User: I have two sequences and want to learn what makes a binder better against this target.
Target, a DUF1320 domain-containing protein from Verrucomicrobiota (possibly one domain of it): MWKRIKKEEMTAYVGEEMLAGVDGVLEAVIAWVRGEIRSAKRYELSTDELELPVELKHAVCNLVMECVMNRLNFVPTEGQQEAIREARKLIERVAKGKLVLSTPDKGETRHTRKVIDLVSGRSFDATNFTMKGL
Starting design, an 88-residue minibinder: SREDRRIEQRLMEEMKPLLIKWMVQLGEAPTEELDALLEEILGEAREFLRSQGVSEKVQEAVFRKVEKIVRNLLADAKAYNARQAARQ

Predicted starting complex, target first:
Amino acid sequence: MWKRIKKEEMTAYVGEEMLAGVDGVLEAVIAWVRGEIRSAKRYELSTDELELPVELKHAVCNLVMECVMNRLNFVPTEGQQEAIREARKLIERVAKGKLVLSTPDKGETRHTRKVIDLVSGRSFDATNFTMKGL
Amino acid sequence: SREDRRIEQRLMEEMKPLLIKWMVQLGEAPTEELDALLEEILGEAREFLRSQGVSEKVQEAVFRKVEKIVRNLLADAKAYNARQAARQ
């Protein structure tokens, strides 16, 4: 199942007082993650540019948290840093086609055969992440 | 100096609530209001730093960091507003 992430769901990650400020970052991270899914050349993407597989929601929210914190020059806690690292690893696996993702219409899971993977994916760098050209 | 750097770090920590408020204000403002809002925000930053009883050198160092953050937030707000306008 693919859904839009509601910005209110970000309260578990960035705090309620920041919600009005996260829309642009959330959209930029969604666009980046959709680009990674597309680059794997194995997944059907929703035609809604703001939709993502629900199984990626937690990872995306942590990446949005990282971007917001970097914008404000805040230092993540050790627990936040670990969650961010896990989110990056998950998106890297998606870009390599190693993760099973639900389809946009029914939330059905498609099995992707394991492929010997020649890694050449782009890494996400929230420190330099901007909305240039978006 | 080492003491100056310690004071600067403390002031940045104390300014976190202001940085959050400013991010929200910039994110909600329409494009035509953003330049005026920037000037209000920078004035607010200077008033806060003046109130802290620290040297002019420390105030300026912290203000330069804050200004950079705020100008980046402004650029983000302008880009977001432009993208929303293009969706009509």
Where does the binder sit?

Advisor: It uses two of its helices. From helix 1, Lys16, Ile20, Met23, Val24 and Glu28 face the target; from helix 3, Ile69, Leu73, Asp76, Ala79, Tyr80, Arg83 and Arg87 do. The target's side is a greasy patch (Met18, Ala20, Val68, Leu72, Phe74, Met131) with charged residues around it, notably Glu27 and Arg71. In the starting model, binder Asp76 forms a salt bridge with target Arg71, and binder Arg83 and Arg87 each form one with target Glu27. The structures are computed, and so is every verdict on binding, which rests on how a structure prediction model rated the interface; nothing here is measured.

User: Take a candidate with two substitutions, Met23 to Trp in helix 1 and Asn72 to Gly in helix 3. How does it fare?

Advisor: It is predicted to leave binding about unchanged, so the starting design remains the current lead. Met23 lies against target Met18, Val68 and Leu72. Trp23 keeps all three and adds Gly21, as a larger side chain plausibly would. Asn72 has no steady contact, while Gly72 makes a hydrogen bond from its own backbone to target Arg71. Against that, the pose shifts and binder Asp76 loses its contact with Met131, which may offset the gains.

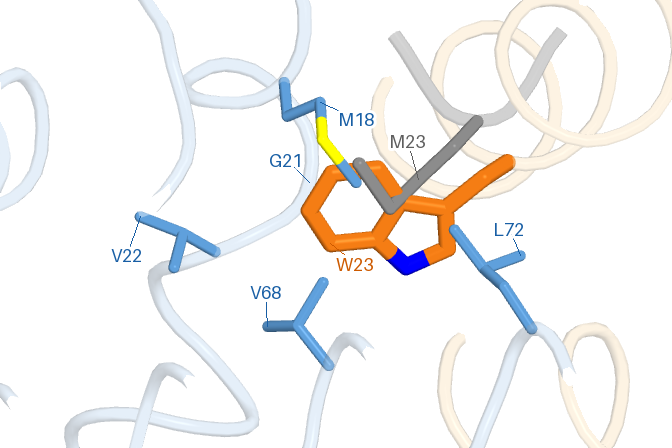
Met23 to Trp, with the old side chain in gray, the new one in orange and target residues Met18, Gly21, Val22, Val68 and Leu72 in blue. Dashes in these pictures mark polar contacts in a single prediction; the discussion ignores those that don't recur across predictions.

User: What if Met23 to Trp is paired with Arg2 to Glu, near the start of helix 1, instead?

Advisor: Again, no real change in binding is predicted, and the lead stays put. Residue 2 has no steady target contact before or after. Trp23 now reaches Gly21, Val25 and Arg71 as well as Met18, Val68 and Leu72, and its side chain hydrogen-bonds to the backbone of Met18. Elsewhere the binder gives up contacts: Ile20 with Glu17, Ile69 with Leu72, and Asp76 with Met131. The tryptophan's wider reach seems to be paid for by its neighbours.

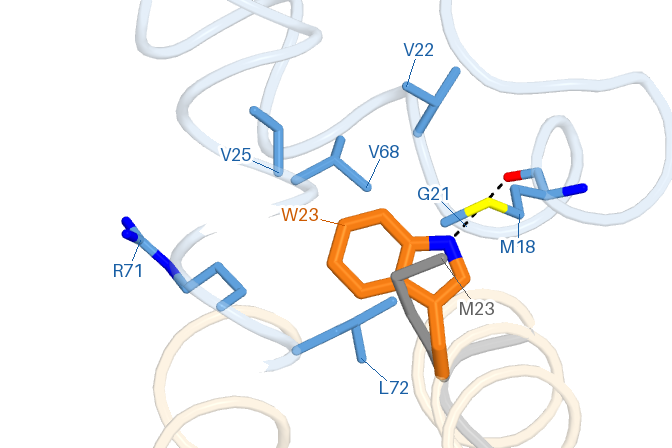
Met23 to Trp in the pairing with Arg2 to Glu, beside target residues Met18, Gly21, Val22, Val25, Val68, Arg71 and Leu72.

User: And a candidate with Met23 to Trp, Asn72 to Gly and Leu42 to Phe, the last of these in helix 2?

Advisor: Binding is predicted to stay roughly level, so nothing is carried forward. Trp23 keeps the old contacts of Met23, adds Gly21 and hydrogen-bonds to the Met18 backbone. Gly72 only grazes Arg71, and residue 42 is away from the target with either side chain. Asp76 once more loses Met131. Across these three candidates, Trp23 is accepted without a predicted benefit.

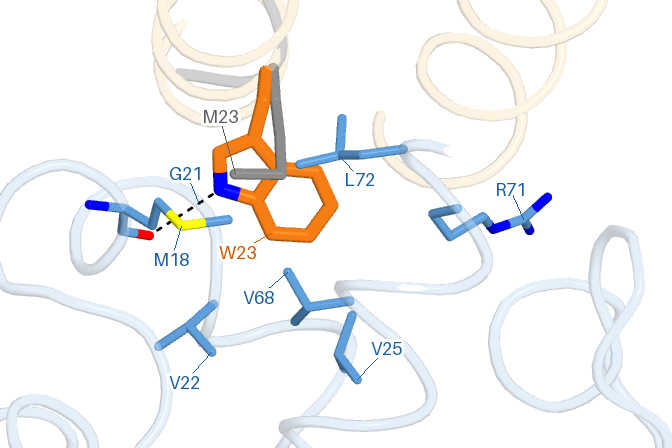
Met23 to Trp in the candidate with Leu42 to Phe and Asn72 to Gly, the old binder laid onto the new pose, with target residues Met18, Gly21, Val22, Val25, Val68, Arg71 and Leu72.

User: Next, Lys16 to Val and Ile20 to Val in helix 1, with Gln84 to His in helix 3. What happens?

Advisor: This candidate is predicted to impair binding severely, and the starting design is kept. Lys16 rests on target Phe74, and Ile20 on Glu17, Met18 and Phe74; Gln84 makes only slight contact with Glu27. The model finds no dependable placement for the new version, so its contacts can't be read. Both valines are shorter than what they replace, which may leave Phe74 poorly covered, but the three substitutions aren't separated.

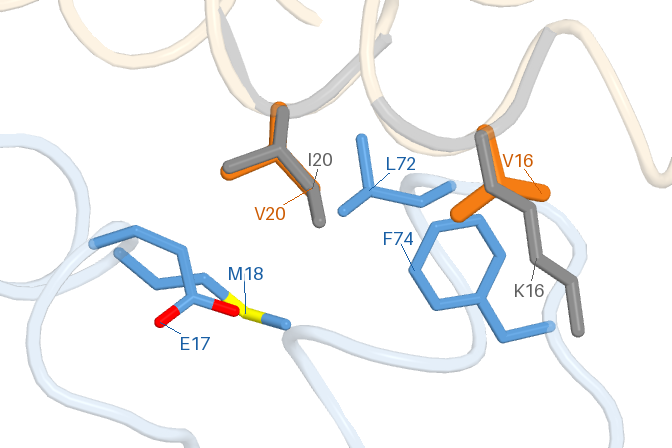
Lys16 to Val and Ile20 to Val, the variant laid onto the earlier design's pose, with target residues Glu17, Met18, Leu72 and Phe74.

User: Now Glu28 to Lys in helix 1, together with Phe48 to Trp in helix 2?

Advisor: The pair is predicted to improve binding, and it becomes the current lead. Residue 28 touches target Ala20 as either glutamate or lysine, and residue 48 has no steady target contact either way. Arg83 gains a side-chain hydrogen bond to the backbone of Gly24, while Asp76 loses Met131. One possible reason is charge: the site includes the acidic residues Glu17, Asp23 and Glu27, so a positive residue 28 may suit it better than a negative one. The credit can't be divided between the two substitutions.

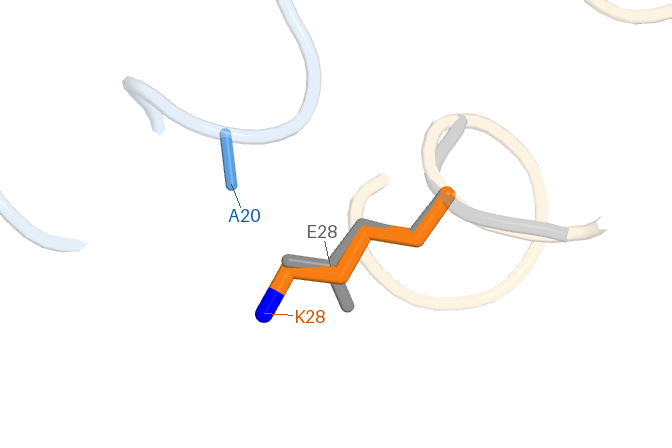
Glu28 to Lys beside target Ala20, the old binder laid onto the new pose.

User: On that lead, try Met23 to Trp and Asn72 to Gly again, now with Leu26 to Phe in helix 1.

Advisor: Here the set is predicted to improve binding greatly, and it is carried forward as the new lead. Trp23 keeps Met18, Val68 and Leu72, adds Gly21 and hydrogen-bonds to the Met18 backbone. Gly72 just brushes Arg71, and residue 26 has no steady target contact before or after. Leu19 gains Phe74, yet some polar contacts go: Arg83 with the Gly24 backbone, and Gln84 with Glu27. Tyr80 also leaves Glu27.

The contacts don't explain so large a gain. Trp23 and Gly72 made no difference on the starting design, but both Phe26 and the changed background are new here, so neither can be singled out.

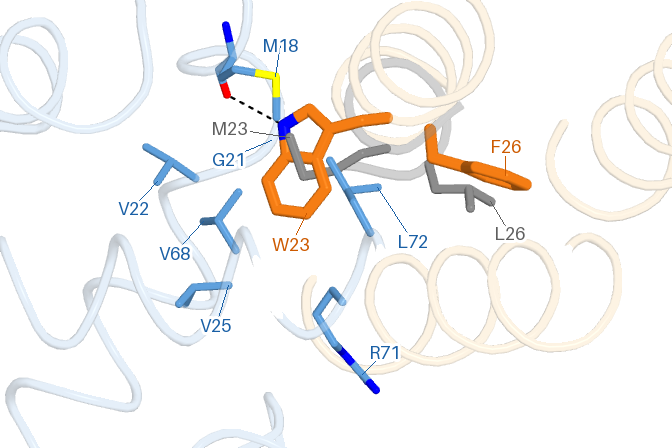
Met23 to Trp and Leu26 to Phe, with target residues Met18, Gly21, Val22, Val25, Val68, Arg71 and Leu72.

User: What about Ile20 to Leu, Tyr80 to Phe and Arg87 to Pro?

Advisor: That candidate is predicted to impair binding badly, so the lead is unchanged. Leu20 touches Glu17 and Met18 but loses Phe74. Phe80 still lies against Asp23 and Gly24, as Tyr80 did. Arg87 had a salt bridge with Glu27, which uncharged proline cannot form. Losing that charge is a plausible cost, though the three changes came together.

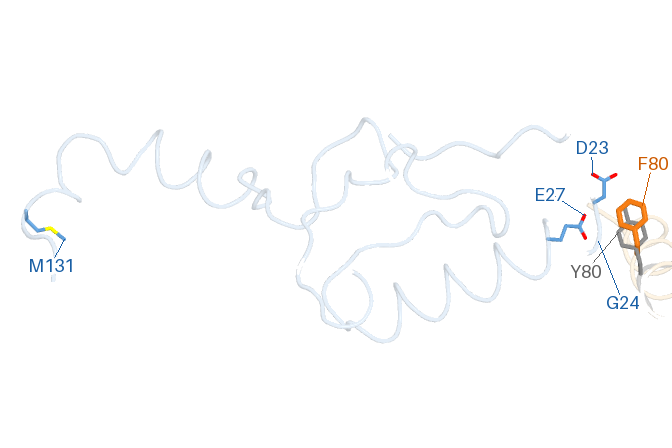
Tyr80 to Phe, with target residues Asp23, Gly24, Glu27 and Met131.

User: And shuffling charges in helix 3: Asp76 to Ala, Gln84 to Lys, Arg87 to Lys?

Advisor: Binding is again predicted to be much weaker, and the lead holds. Asp76 has a salt bridge with Arg71 and touches Met131; Ala76 only grazes Arg71. Lys84 gains a salt bridge with Glu27, but Lys87 loses the one Arg87 had there. Leu19 also comes away from Phe74. The new link at residue 84 evidently doesn't make up for the rest, and leaving Arg71 without its acidic partner is a likely part of the loss.

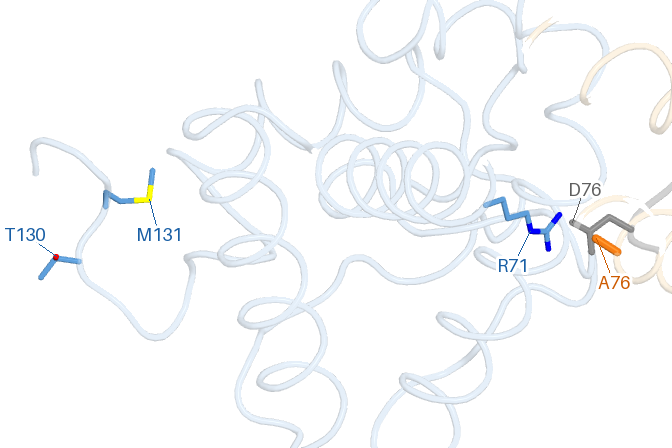
Asp76 to Ala, with target residues Arg71, Thr130 and Met131.

User: Then Lys16 to Glu, Ala79 to Gly and Tyr80 to Thr?

Advisor: This set is predicted to impair binding strongly, so it is dropped. In the lead, Lys16 covers Phe74, Ala79 meets Met131, and Tyr80 sits against Asp23 and Gly24. The model can't place the variant reliably. Glycine and threonine are smaller than the residues they replace, so lost contact surface is a reasonable guess, with no way to rank the three.

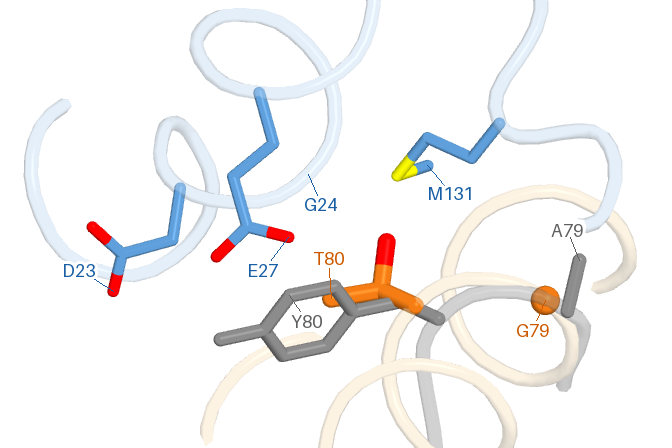
Ala79 to Gly and Tyr80 to Thr, the variant laid onto the earlier design's pose, with target residues Asp23, Gly24, Glu27 and Met131.

User: Could Trp23 be trimmed to Tyr, with Gly27 to Asn beside it?

Advisor: The prediction is a large loss of binding, and Trp23 stays in the lead. Tyr23 keeps the hydrogen bond to the Met18 backbone and the contacts with Met18, Gly21 and Leu72, but loses Val68. Asn27 settles more firmly on Ala20 and Gly21 than Gly27 did, while Lys28 leaves Ala20. The smaller aromatic ring may fill the greasy patch less well, yet the listed contacts look too similar to account for the full drop.

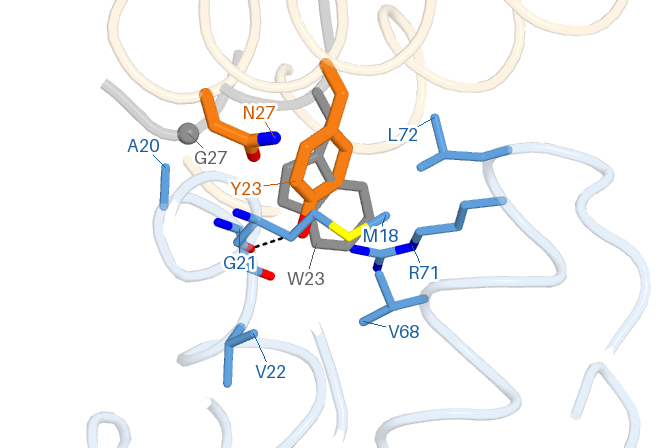
Trp23 to Tyr and Gly27 to Asn, with target residues Met18, Ala20, Gly21, Val22, Val68, Arg71 and Leu72.

User: How about Ile69 to Ala, Arg83 to Ala and Arg87 to Gln?

Advisor: It is predicted to impair binding heavily, and the lead is retained. Ile69 contacts Leu72 and Asn73. Arg83 has a salt bridge with Glu27, a side-chain hydrogen bond to the Leu134 backbone and contact with Leu134 itself; Arg87 also pairs with Glu27. The variant has no trustworthy pose. Both positive charges facing Glu27 are gone, a likely cost alongside the smaller residue 69.

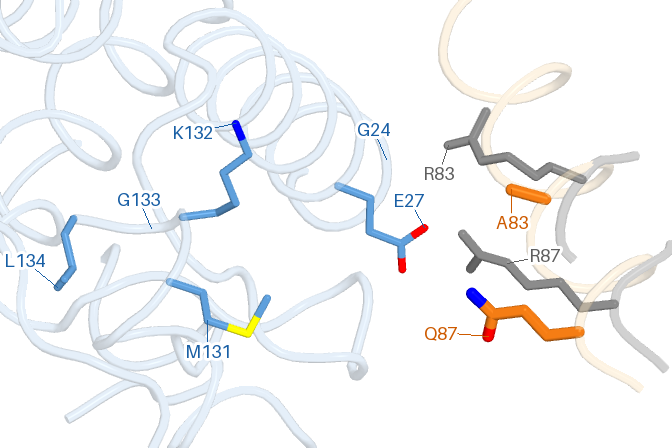
Arg83 to Ala and Arg87 to Gln, with target residues Gly24, Glu27, Met131, Lys132, Gly133 and Leu134.

User: Now two acids side by side, Arg83 to Glu and Gln84 to Glu?

Advisor: Binding is predicted to suffer greatly, so neither is kept. Glu83 trades the links to Glu27 and Leu134 for a salt bridge with target Lys132, and the pose shifts. Glu84 loses even the slight touch Gln84 had on Glu27. Reversing the charge at residue 83 puts an acid where the target already offers one, which probably matters, though this pair alone can't show which change does the harm.

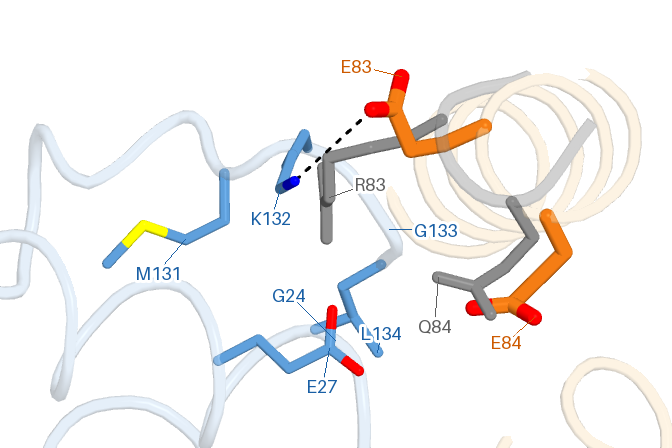
Arg83 to Glu and Gln84 to Glu, with target residues Gly24, Glu27, Met131, Lys132, Gly133 and Leu134.

User: Suppose residue 83 stays positive: Arg83 to Lys, with Val24 to Leu and Tyr80 to Lys?

Advisor: The candidate is still predicted to impair binding by a wide margin, and the lead stands. Val24 only skims Glu17 and Ala20, whereas Tyr80 rests on Asp23 and Gly24, and Arg83 holds Glu27 and Leu134. No reliable pose emerges for the variant. Keeping a positive charge at 83 isn't enough in this combination; losing the aromatic ring at 80 may contribute.

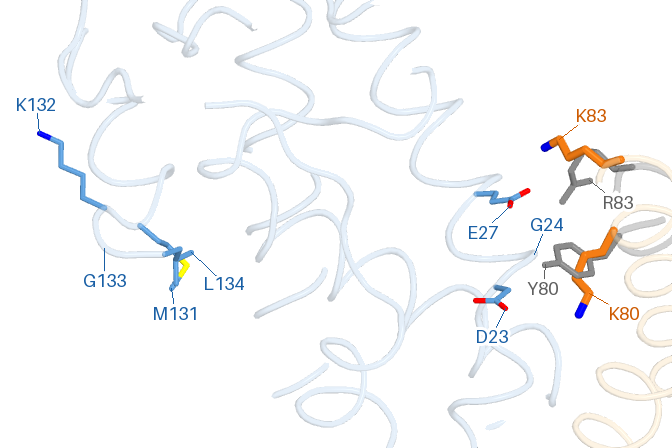
Tyr80 to Lys and Arg83 to Lys, with target residues Asp23, Gly24, Glu27, Met131, Lys132, Gly133 and Leu134.

User: What of Lys16 to Leu with Lys28 to Asn?

Advisor: This pair, too, is predicted to impair binding sharply, and both lysines remain. Lys16 lies on Phe74 and Lys28 on Ala20; the model can't settle the altered complex. Leucine is greasy enough for Phe74, so the result hints that positive charge on helix 1 matters, but it doesn't say at which position.

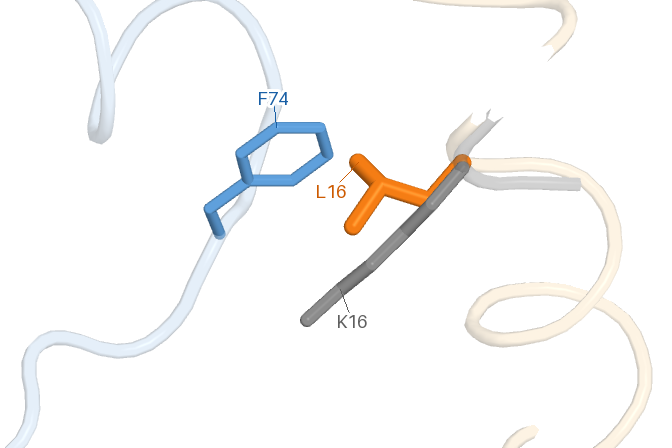
Lys16 to Leu beside target Phe74, the variant laid onto the earlier design's pose.

User: Try Lys65 to Met, Ala75 to Arg and Gln84 to Glu.

Advisor: Binding is predicted to be essentially unaffected, so the lead isn't replaced. Residues 65 and 75 have no steady target contact before or after. Glu84 puts a negative charge near Glu27, which should be unfavourable, yet no overall penalty appears; Asp76 gains contact with Arg71. Since Glu84 is tolerated here, the earlier loss with Glu83 and Glu84 more likely stems from residue 83.

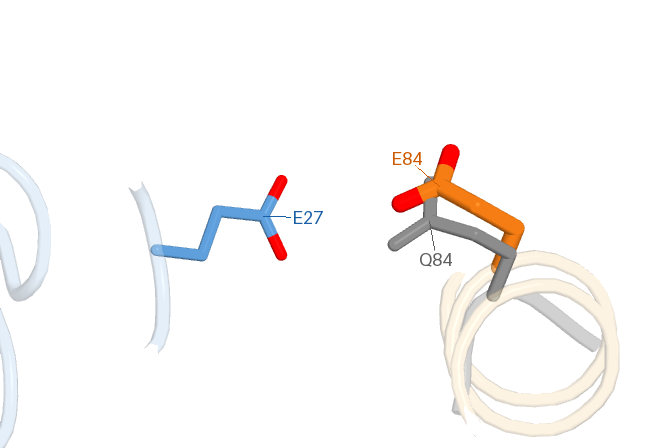
Gln84 to Glu beside target Glu27.

User: And Asp76 to Glu with Arg83 to Phe?

Advisor: Together they are predicted to impair binding very strongly, and the lead is kept. Glu76 preserves the salt bridge with Arg71 but loses Met131. Phe83 merely grazes Glu27 and Phe124, without the salt bridge or the Leu134 contacts. The pose shifts, Trp23 drops its hydrogen bond to Met18, and Leu19 and Lys28 lose their contacts. An uncharged ring can't replace arginine's pairing with Glu27, a probable factor.

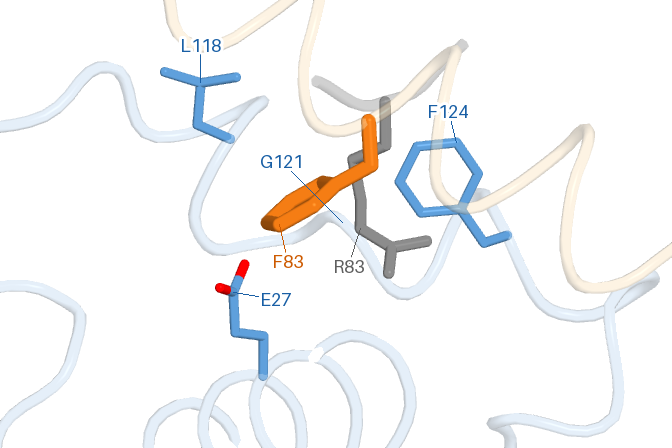
Arg83 to Phe, the old binder laid onto the new pose, with target residues Glu27, Leu118, Gly121 and Phe124.

User: So which design comes out on top?

Advisor: The one carrying Trp23, Phe26, Lys28, Trp48 and Gly72. It is predicted to bind far better than the starting design, with a confidently modelled interface, though whether it really binds is unknown.
Best design: SREDRRIEQRLMEEMKPLLIKWWVQFGKAPTEELDALLEEILGEAREWLRSQGVSEKVQEAVFRKVEKIVRGLLADAKAYNARQAARQ

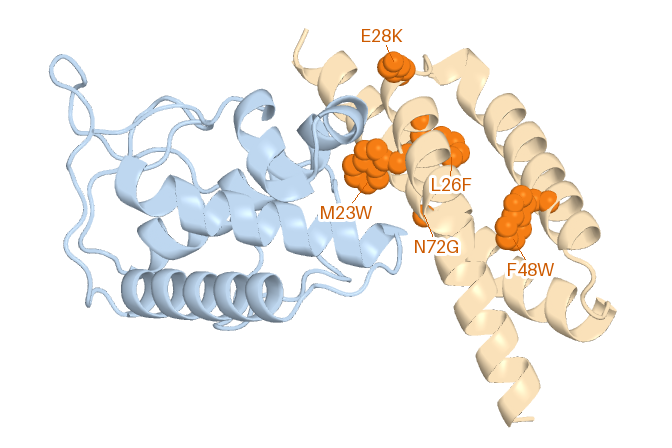
The whole final complex, target in pale blue and binder in pale orange, with the side chains that differ from the start as orange spheres.

User: What does this target want from a binder?

Advisor: The predictions favor a greasy centre framed by matched charges. On helix 1, a large aromatic residue at 23 suits the patch formed by Met18, Gly21, Val68 and Leu72: Trp23 is part of the best design, though it gave no gain on the starting one, and the candidate with Tyr23 fared far worse. Ile20 and Lys16 cover Phe74, and every set that altered either one lost heavily. Lysine at 28 is favored over glutamate, with the caveat that it arrived alongside Trp48.

On helix 3, keep Arg83. Alanine, glutamate, lysine and phenylalanine all appeared there in much weaker candidates, and the glutamate case points most directly at this position. Keep Arg87 for Glu27 and Asp76 for Arg71 as well, along with Tyr80 against Asp23 and Gly24, Ile69 on Leu72 and Ala79 by Met131. Their replacements always came in groups, so the share each one carries is uncertain. Residue 84 looks more forgiving, since glutamate there was tolerated once.

What to avoid, then, is removing or reversing the charges that face Glu27 and Arg71, and shrinking the side chains that fill the greasy patch. Phe26 and Trp48 don't touch the target, so their part in the gains remains unexplained.